Editing a minibinder against a PqqD family chaperone

The starting design is an 89-residue minibinder that lays a short strand along a strand of its target, with a loop against the target's helices and two helices over its sheet. The target is a PqqD family peptide modification chaperone from Allosaccharopolyspora coralli. All structures and binding outcomes here are computed, not measured.

Target sequence: MKVNLCRHVTHSAFPDGSAVLLDGKAGRYWQLNETGNLMLKHLLSGQSATETARLMGSELPVSPAQLEHDLAILITQLESANLVRRKK

Starting binder: KLYFNVYEIRMEDLDEDEEEENKSFLTRFLSDVFRALKRKIKEGEDEDIDEEAERYVKEKAKKLGLSESSTKILIEILKYFVEKAKKKQ

Predicted structure:
Amino acid sequence: MKVNLCRHVTHSAFPDGSAVLLDGKAGRYWQLNETGNLMLKHLLSGQSATETARLMGSELPVSPAQLEHDLAILITQLESANLVRRKK
Amino acid sequence: KLYFNVYEIRMEDLDEDEEEENKSFLTRFLSDVFRALKRKIKEGEDEDIDEEAERYVKEKAKKLGLSESSTKILIEILKYFVEKAKKKQ
């Protein structure tokens, strides 16, 4: 399962590793912390949630199972906010 | 407990935050600028407040070494919240 940003959404990162998602149609702004931004960057690059969890688990003191759980929740939250859409 | 955090940025996040060490860069930056401008709005010095907001963000962003694209996004977000603050007067 892979995701793309919705067409109306801009992603911008900041020096602390956090990011903002700007919904240009709704005029709404969403913030991701460093971990959430790293997750999103991997997903947007075309990596699956499973691949992303494996890669992040090698860099963080967090199990891949916990990361995969978190990734599924992140995708659901971003999708519910109309910020990303699932890709075939 | 989730290892990530995502939330919509709202005006109350800029005014009231008891957990400063947990604030992101964006929230801290906007809170600092918004508080300075809000004081001017309340004192009736709101003529050209949008231009002053842009100038203040550019100055602070330059001191922090932010990219031009990041600076433009911060200006856009700040102007949005300044407009919301004007309507609450």

Binder N5, Y7 and I9 form backbone hydrogen bonds with target N33, Q31 and Y29. Binder F4 nestles among target T35, M39, D70, I73, L74 and Q77, while the binder's second and fourth helices gather around target F14. Every edit is to the binder, and each variant is built on and compared with the best design so far.

Problem: Is the interaction with the target likely to be reinforced by S70Q, in the fourth helix?

Solution: Yes, likely reinforced. Serine only rests against target F14. The longer glutamine keeps that contact and hydrogen-bonds to the backbone of target A13, which may explain the gain. Binder Y80 also finds the backbone of target G27. The edit is carried forward.

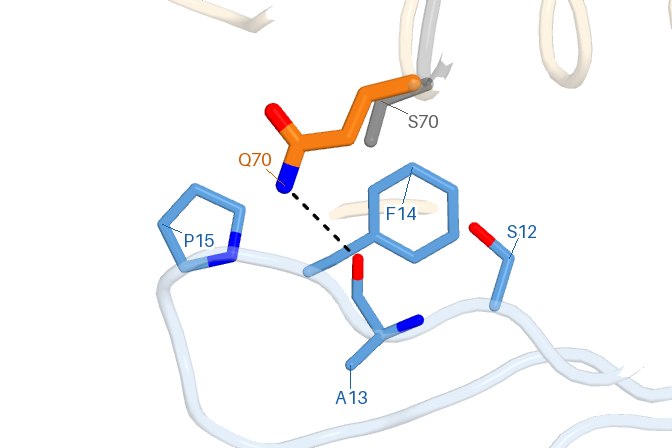
S70Q beside target A13 and F14, with the old side chain gray, the new one orange and target residues blue. Dashes in these pictures mark polar contacts in a single prediction; the text follows the consensus of the predictions, so the two can differ.

Problem: Is L2M, in the opening loop, likely to make the binder stickier toward the target?

Solution: No, likely unchanged. Methionine touches target I73 as leucine does and also reaches target D70, but one greasy side chain seems to serve about as well as the other. L2 stays.

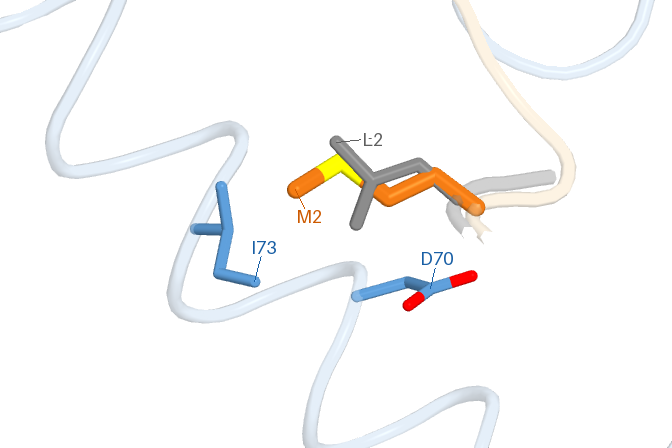
L2M beside target D70 and I73.

Problem: Might the variant with L2I, V6Q and I73H be expected to bind the target more poorly?

Solution: Yes, far poorer binding is expected, and no reliable complex emerges. Before editing, these binder residues touch target I73, L32 with Q77, and L22, respectively. Polar groups at positions 6 and 73 may suit those leucines badly, but no edit is isolated. None is kept.

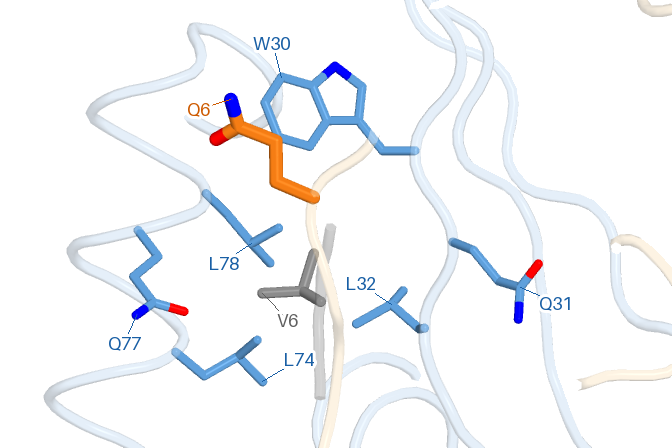
V6Q overlaid on the earlier design's pose, near target W30, L32 and Q77.

Problem: Judge the variant with N5E, V6F and I73T: does predicted binding drop?

Solution: No, it climbs. On the binder's strand, valine reaches only target L32 and Q77, whereas phenylalanine also meets W30, L74, L78 and L83, plausibly filling a hydrophobic pocket. Binder T73 retains target L22, adds F14 and hydrogen-bonds to S12. Binder E5 preserves the backbone bonds to target N33. The edits share the credit, and all are carried forward.

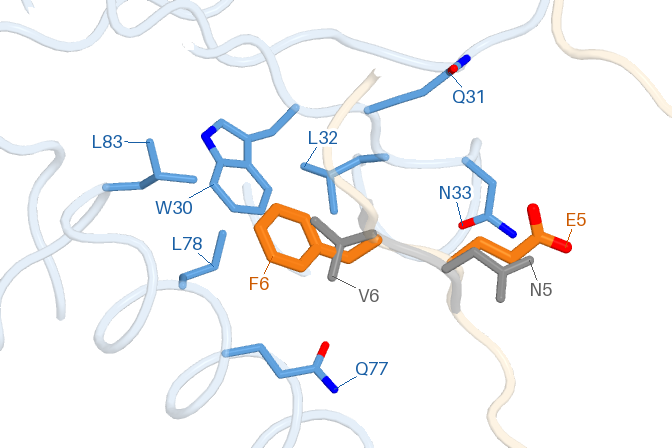
V6F and N5E among target W30, L32, N33, L78 and L83.

Problem: Is the interaction likely to be reinforced by L78V, in the fourth helix?

Solution: No, likely undermined. Neither side chain steadily touches the target, yet binder Q70 and T73 lose target F14, and binder E76 loses target Y29. Valine is smaller and less suited to helices, so it may unsettle the helix that presents them. Binder L78 stays.

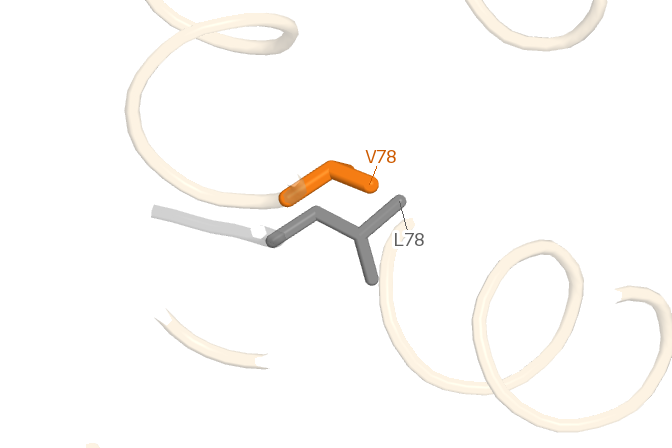
L78V, with no target residue close enough to draw.

Problem: Is I9L, just past the binder's strand, likely to make the binder stickier?

Solution: No, likely unchanged. Leucine keeps the backbone bond and side-chain contact with target Y29 but lets go of W30 and Q31. Binder Y7 and T27 also lose hydrogen bonds to target Q31. The contacts do not explain why this costs so little. I9 stays.

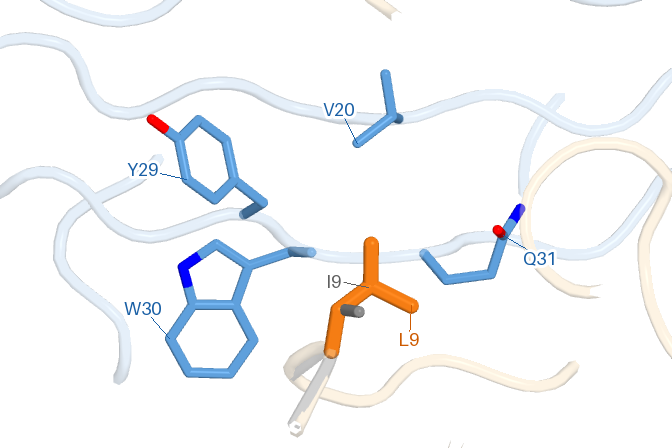
I9L beside target Y29, W30 and Q31.

Problem: Might the variant with F4R, L26E and L66M be expected to bind more poorly?

Solution: Yes, far poorer binding is expected, with no dependable placement on the target. Charges replace both the ring lodged between the target's helices and the leucine covering target F14 and V20. Burying either could be costly, though the change at position 66, beside target P15, may also matter. All are discarded.

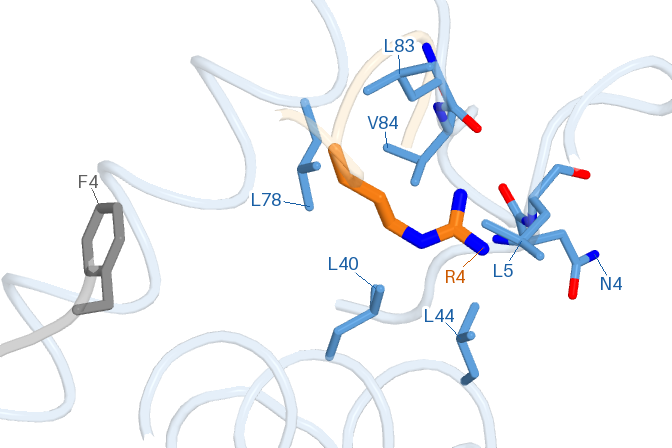
F4R superimposed on the earlier design's pose, with target L5, L40 and L83 drawn.

Problem: Judge the variant with F4I, S24R and T73I: does predicted binding drop?

Solution: Yes, it drops sharply, and the docking is uncertain. The edits remove the ring at position 4 along with the hydroxyls through which binder S24 and T73 bond to target Q31 and S12. Any of these losses could contribute, and the variant is set aside.

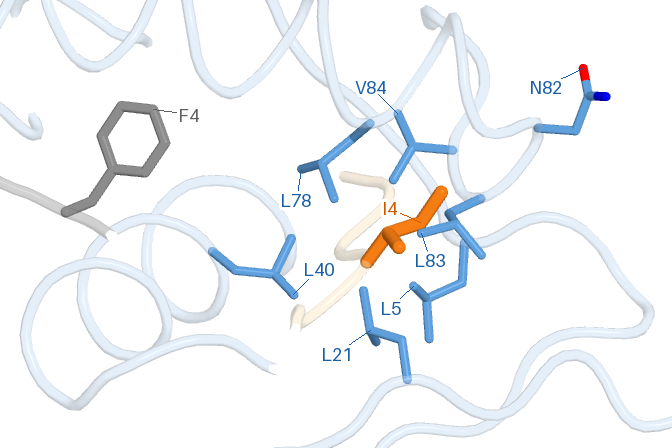
F4I overlaid on the earlier design's pose, with target L21, L78 and L83 drawn.

Problem: Is the interaction likely to be reinforced by F4I, T27V and Q70Y together?

Solution: No, likely badly undermined. Isoleucine retains target T35, M39 and D70 but falls short of I73, L74 and Q77. Valine cannot make threonine's hydrogen bond to target Q31, and tyrosine lies against target F14 and P15 without glutamine's bond to A13. Thinner packing and lost polar anchors may add up. None is kept.

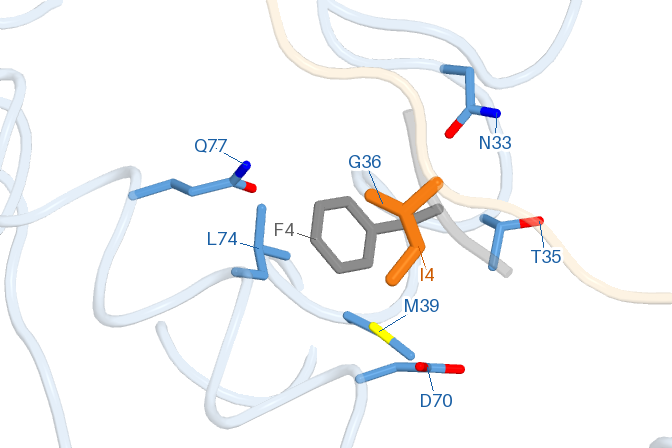
F4I among target T35, M39, D70, L74 and Q77.

Problem: Are L2F, I9M and F25I together likely to make the binder stickier?

Solution: No, likely far less sticky. Binder F2 adds target D70, but M9 loses target W30, and I25, in the second helix, loses target F14. Every replacement is hydrophobic, so shape may be the trouble, although these modest contact changes hardly explain so large a fall. The edits are dropped.

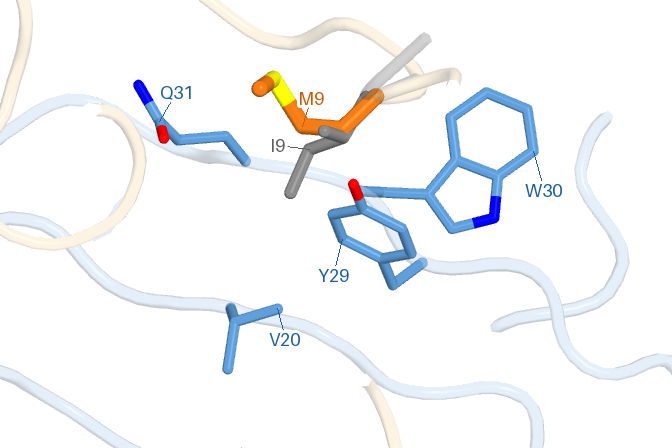
I9M beside target Y29, W30 and Q31.

Problem: Might the variant with K1N, E16S and F25L be expected to bind more poorly?

Solution: No; it should bind better. Binder N1 only grazes target Q66 and D70, and loop position 16 has no lasting target contact before or after. Binder L25 keeps its hold on target D16, backbone bond included, while giving up F14 and P15. The contacts leave the gain unexplained. All three edits are carried forward.

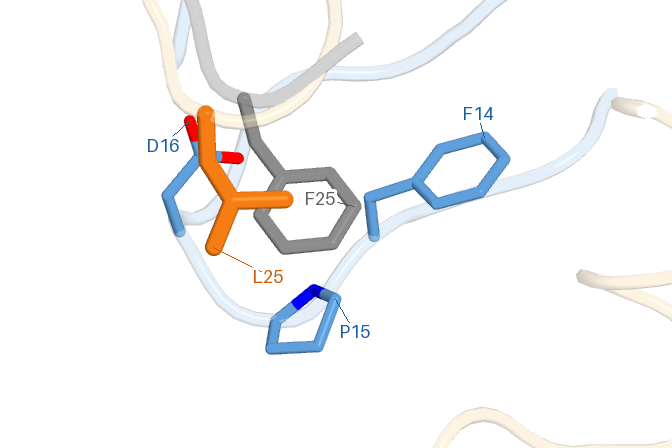
F25L near target F14, P15 and D16.

Problem: Judge the variant with E5P, E8R and L26A: does predicted binding drop?

Solution: Yes, it drops steeply, and the binder shifts. Proline has no backbone NH to donate, and the bonds to target N33 vanish. Binder R8 loses glutamate's salt bridge to target R28 and may be repelled by it. Binder A26 keeps target F14 but no longer reaches V20 or Q31. Each is a plausible cause, and none is kept.

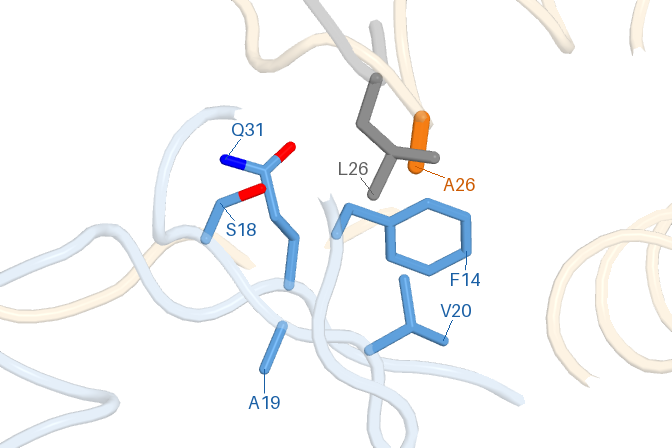
L26A near target F14, V20 and Q31.

Problem: Is the interaction likely to be reinforced by L2P, I9V and T27N together?

Solution: No, likely greatly undermined. Binder P2 still touches target I73, but neighboring binder Y3 loses its backbone bond to target T35, perhaps because proline constrains the loop. The shorter V9 loses target W30 and Q31. Binder N27 bonds to target Y29 as well as Q31, evidently without compensating. The variant is dropped.

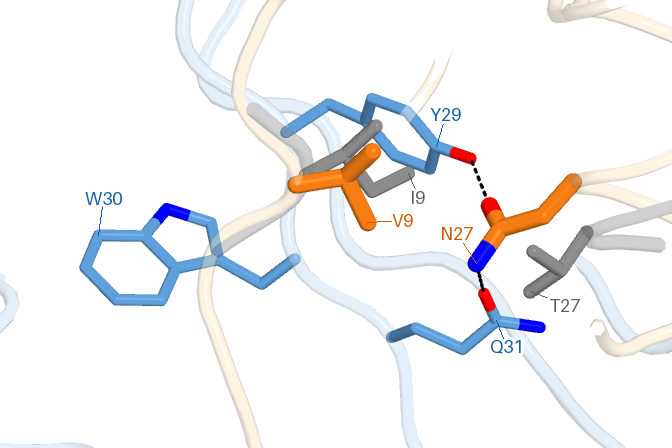
I9V and T27N beside target Y29, W30 and Q31.

Problem: Are L25A, L74F and E76R together likely to make the binder stickier?

Solution: No, likely much less sticky. Binder A25 touches target F14 and D16 but loses the backbone bond to D16. In the fourth helix, R76 trades a hydrogen bond to target Y29 for contact with L22, and F74 adds target V20. That larger ring may displace the helix, since binder T73 loses its bond to target S12. None is kept.

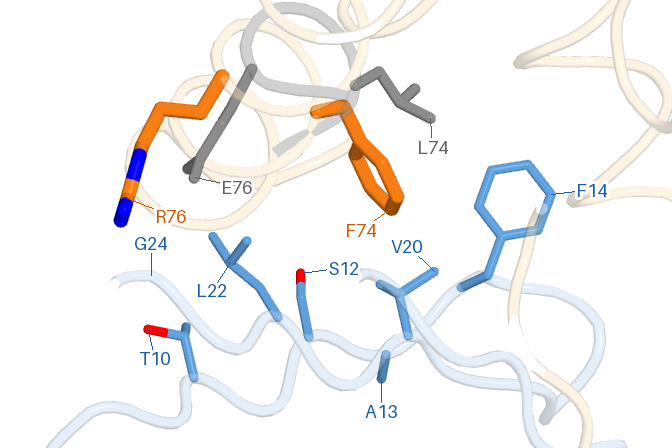
E76R and L74F near target S12, F14, V20 and L22.

Problem: Might the variant with L2S, F6V and L26H be expected to bind more poorly?

Solution: Yes, poorer binding is expected. Returning to valine gives up target W30, L78 and L83, consistent with the ring being useful. However, binder S2 also loses target I73, and H26 sets a polar ring against target F14, V20 and Y29, so position 6 is not tested alone. The edits are discarded.

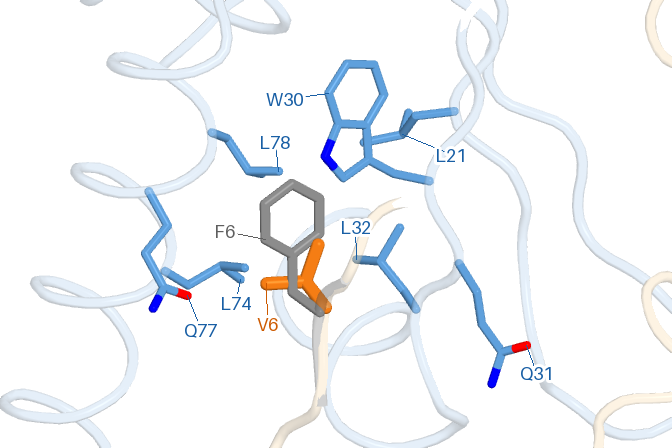
F6V among target W30, L32, L74 and L78.

Problem: Judge the variant with F6Y, I9E and I77L: does predicted binding drop?

Solution: Yes, it drops heavily, leaving no trustworthy binding arrangement. Tyrosine would bring a hydroxyl into the leucine-lined pocket, glutamate would put a charge beside target Y29 and W30, and leucine reshapes a side chain lying against target V20 and Y29. The blame cannot be divided, and none is kept.

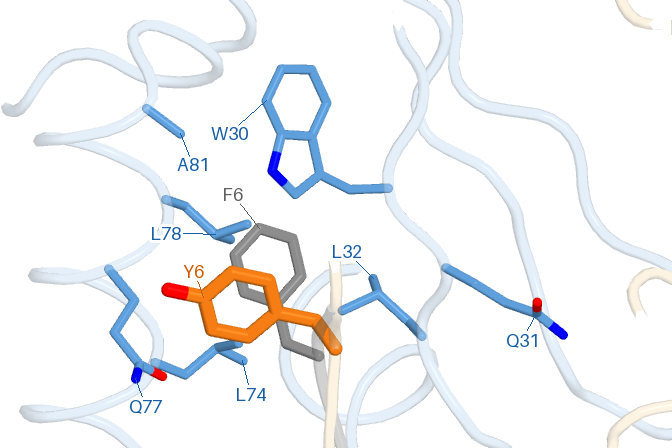
F6Y near target W30, L32, L74 and L78.

Problem: Is the interaction likely to be reinforced by F4Y?

Solution: No, likely left as is. The ring stays between the target's helices, gaining G36 and losing I73, and tyrosine hydrogen-bonds to target Q77 and the backbone of target L74. Those bonds may merely repay the cost of taking its hydroxyl out of water. F4 stays.

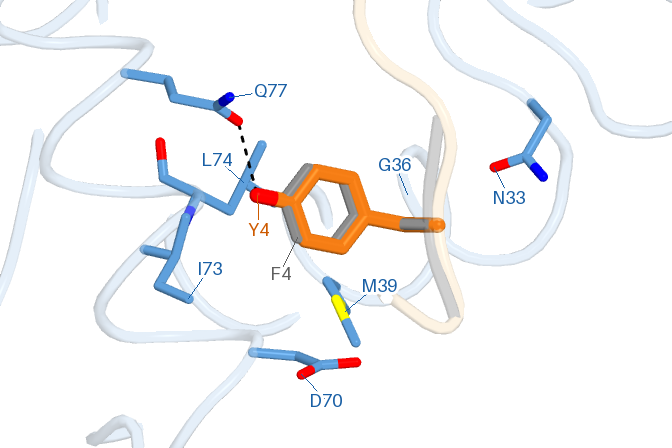
F4Y among target G36, M39, L74 and Q77.

Problem: Are E5D, Y7Q and L26K together likely to make the binder stickier?

Solution: No, likely far less sticky. Binder D5 gains a hydrogen bond to target Q31, but Q7 keeps only its backbone bond there, and binder S24 and T27 lose their bonds to it. Binder K26 bonds to target S18 while bringing a charge near F14 and V20. The disrupted network and that charge may both hurt. The variant is set aside.

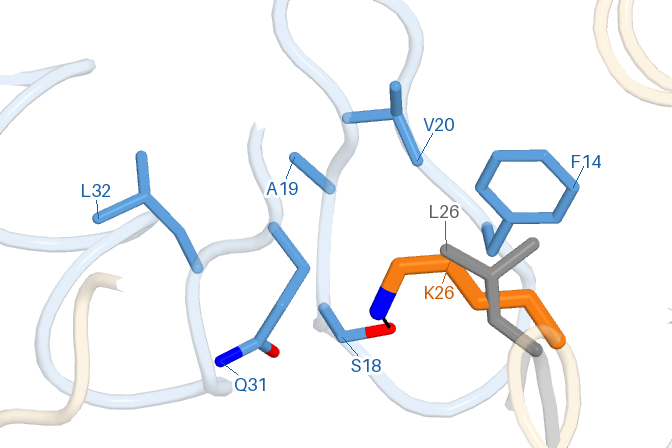
L26K among target F14, S18, V20 and Q31.

The best design overall carries K1N, N5E, V6F, E16S, F25L, S70Q and I73T. It is predicted to bind far better than the start, with a confidently modelled interface.

Final binder: NLYFEFYEIRMEDLDSDEEEENKSLLTRFLSDVFRALKRKIKEGEDEDIDEEAERYVKEKAKKLGLSESQTKTLIEILKYFVEKAKKKQ

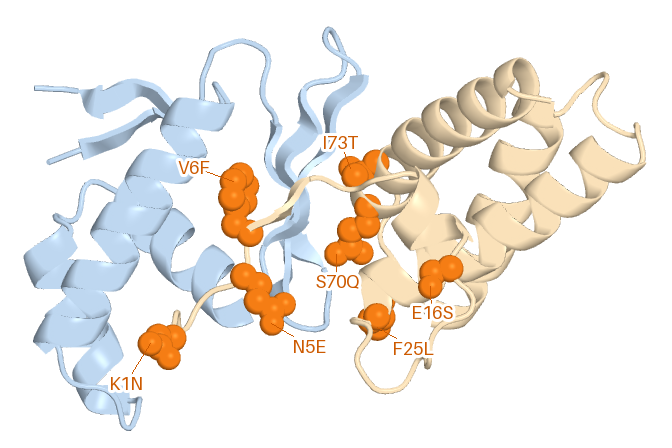
The final complex, with the target pale blue, the binder pale orange and side chains that differ from the start as orange spheres.

The predictions favor a binder whose positions 5, 7 and 9 pair through their backbone with target N33, Q31 and Y29, anchored by aromatic rings. Position 4 takes phenylalanine or tyrosine between the target's helices, and phenylalanine at 6 fills the pocket around target W30, L32 and L78. They also favor isoleucine or leucine at 9, an acid at 8 facing target R28, and leucine at 26 over target F14 and V20. Around these sit hydrogen-bonding side chains: binder Y7, S24 and T27 for target Q31, binder Q70 for target A13, and binder T73 for target S12.

The predictions discourage charges at the hydrophobic sites, proline in the opening loop, smaller side chains in place of the anchoring rings, and loss of the bonds to target Q31 when other anchors also change. These warnings rest on combined edits and remain tentative. The single edit L78V adds that even a residue away from the target can matter, perhaps by supporting those that touch it.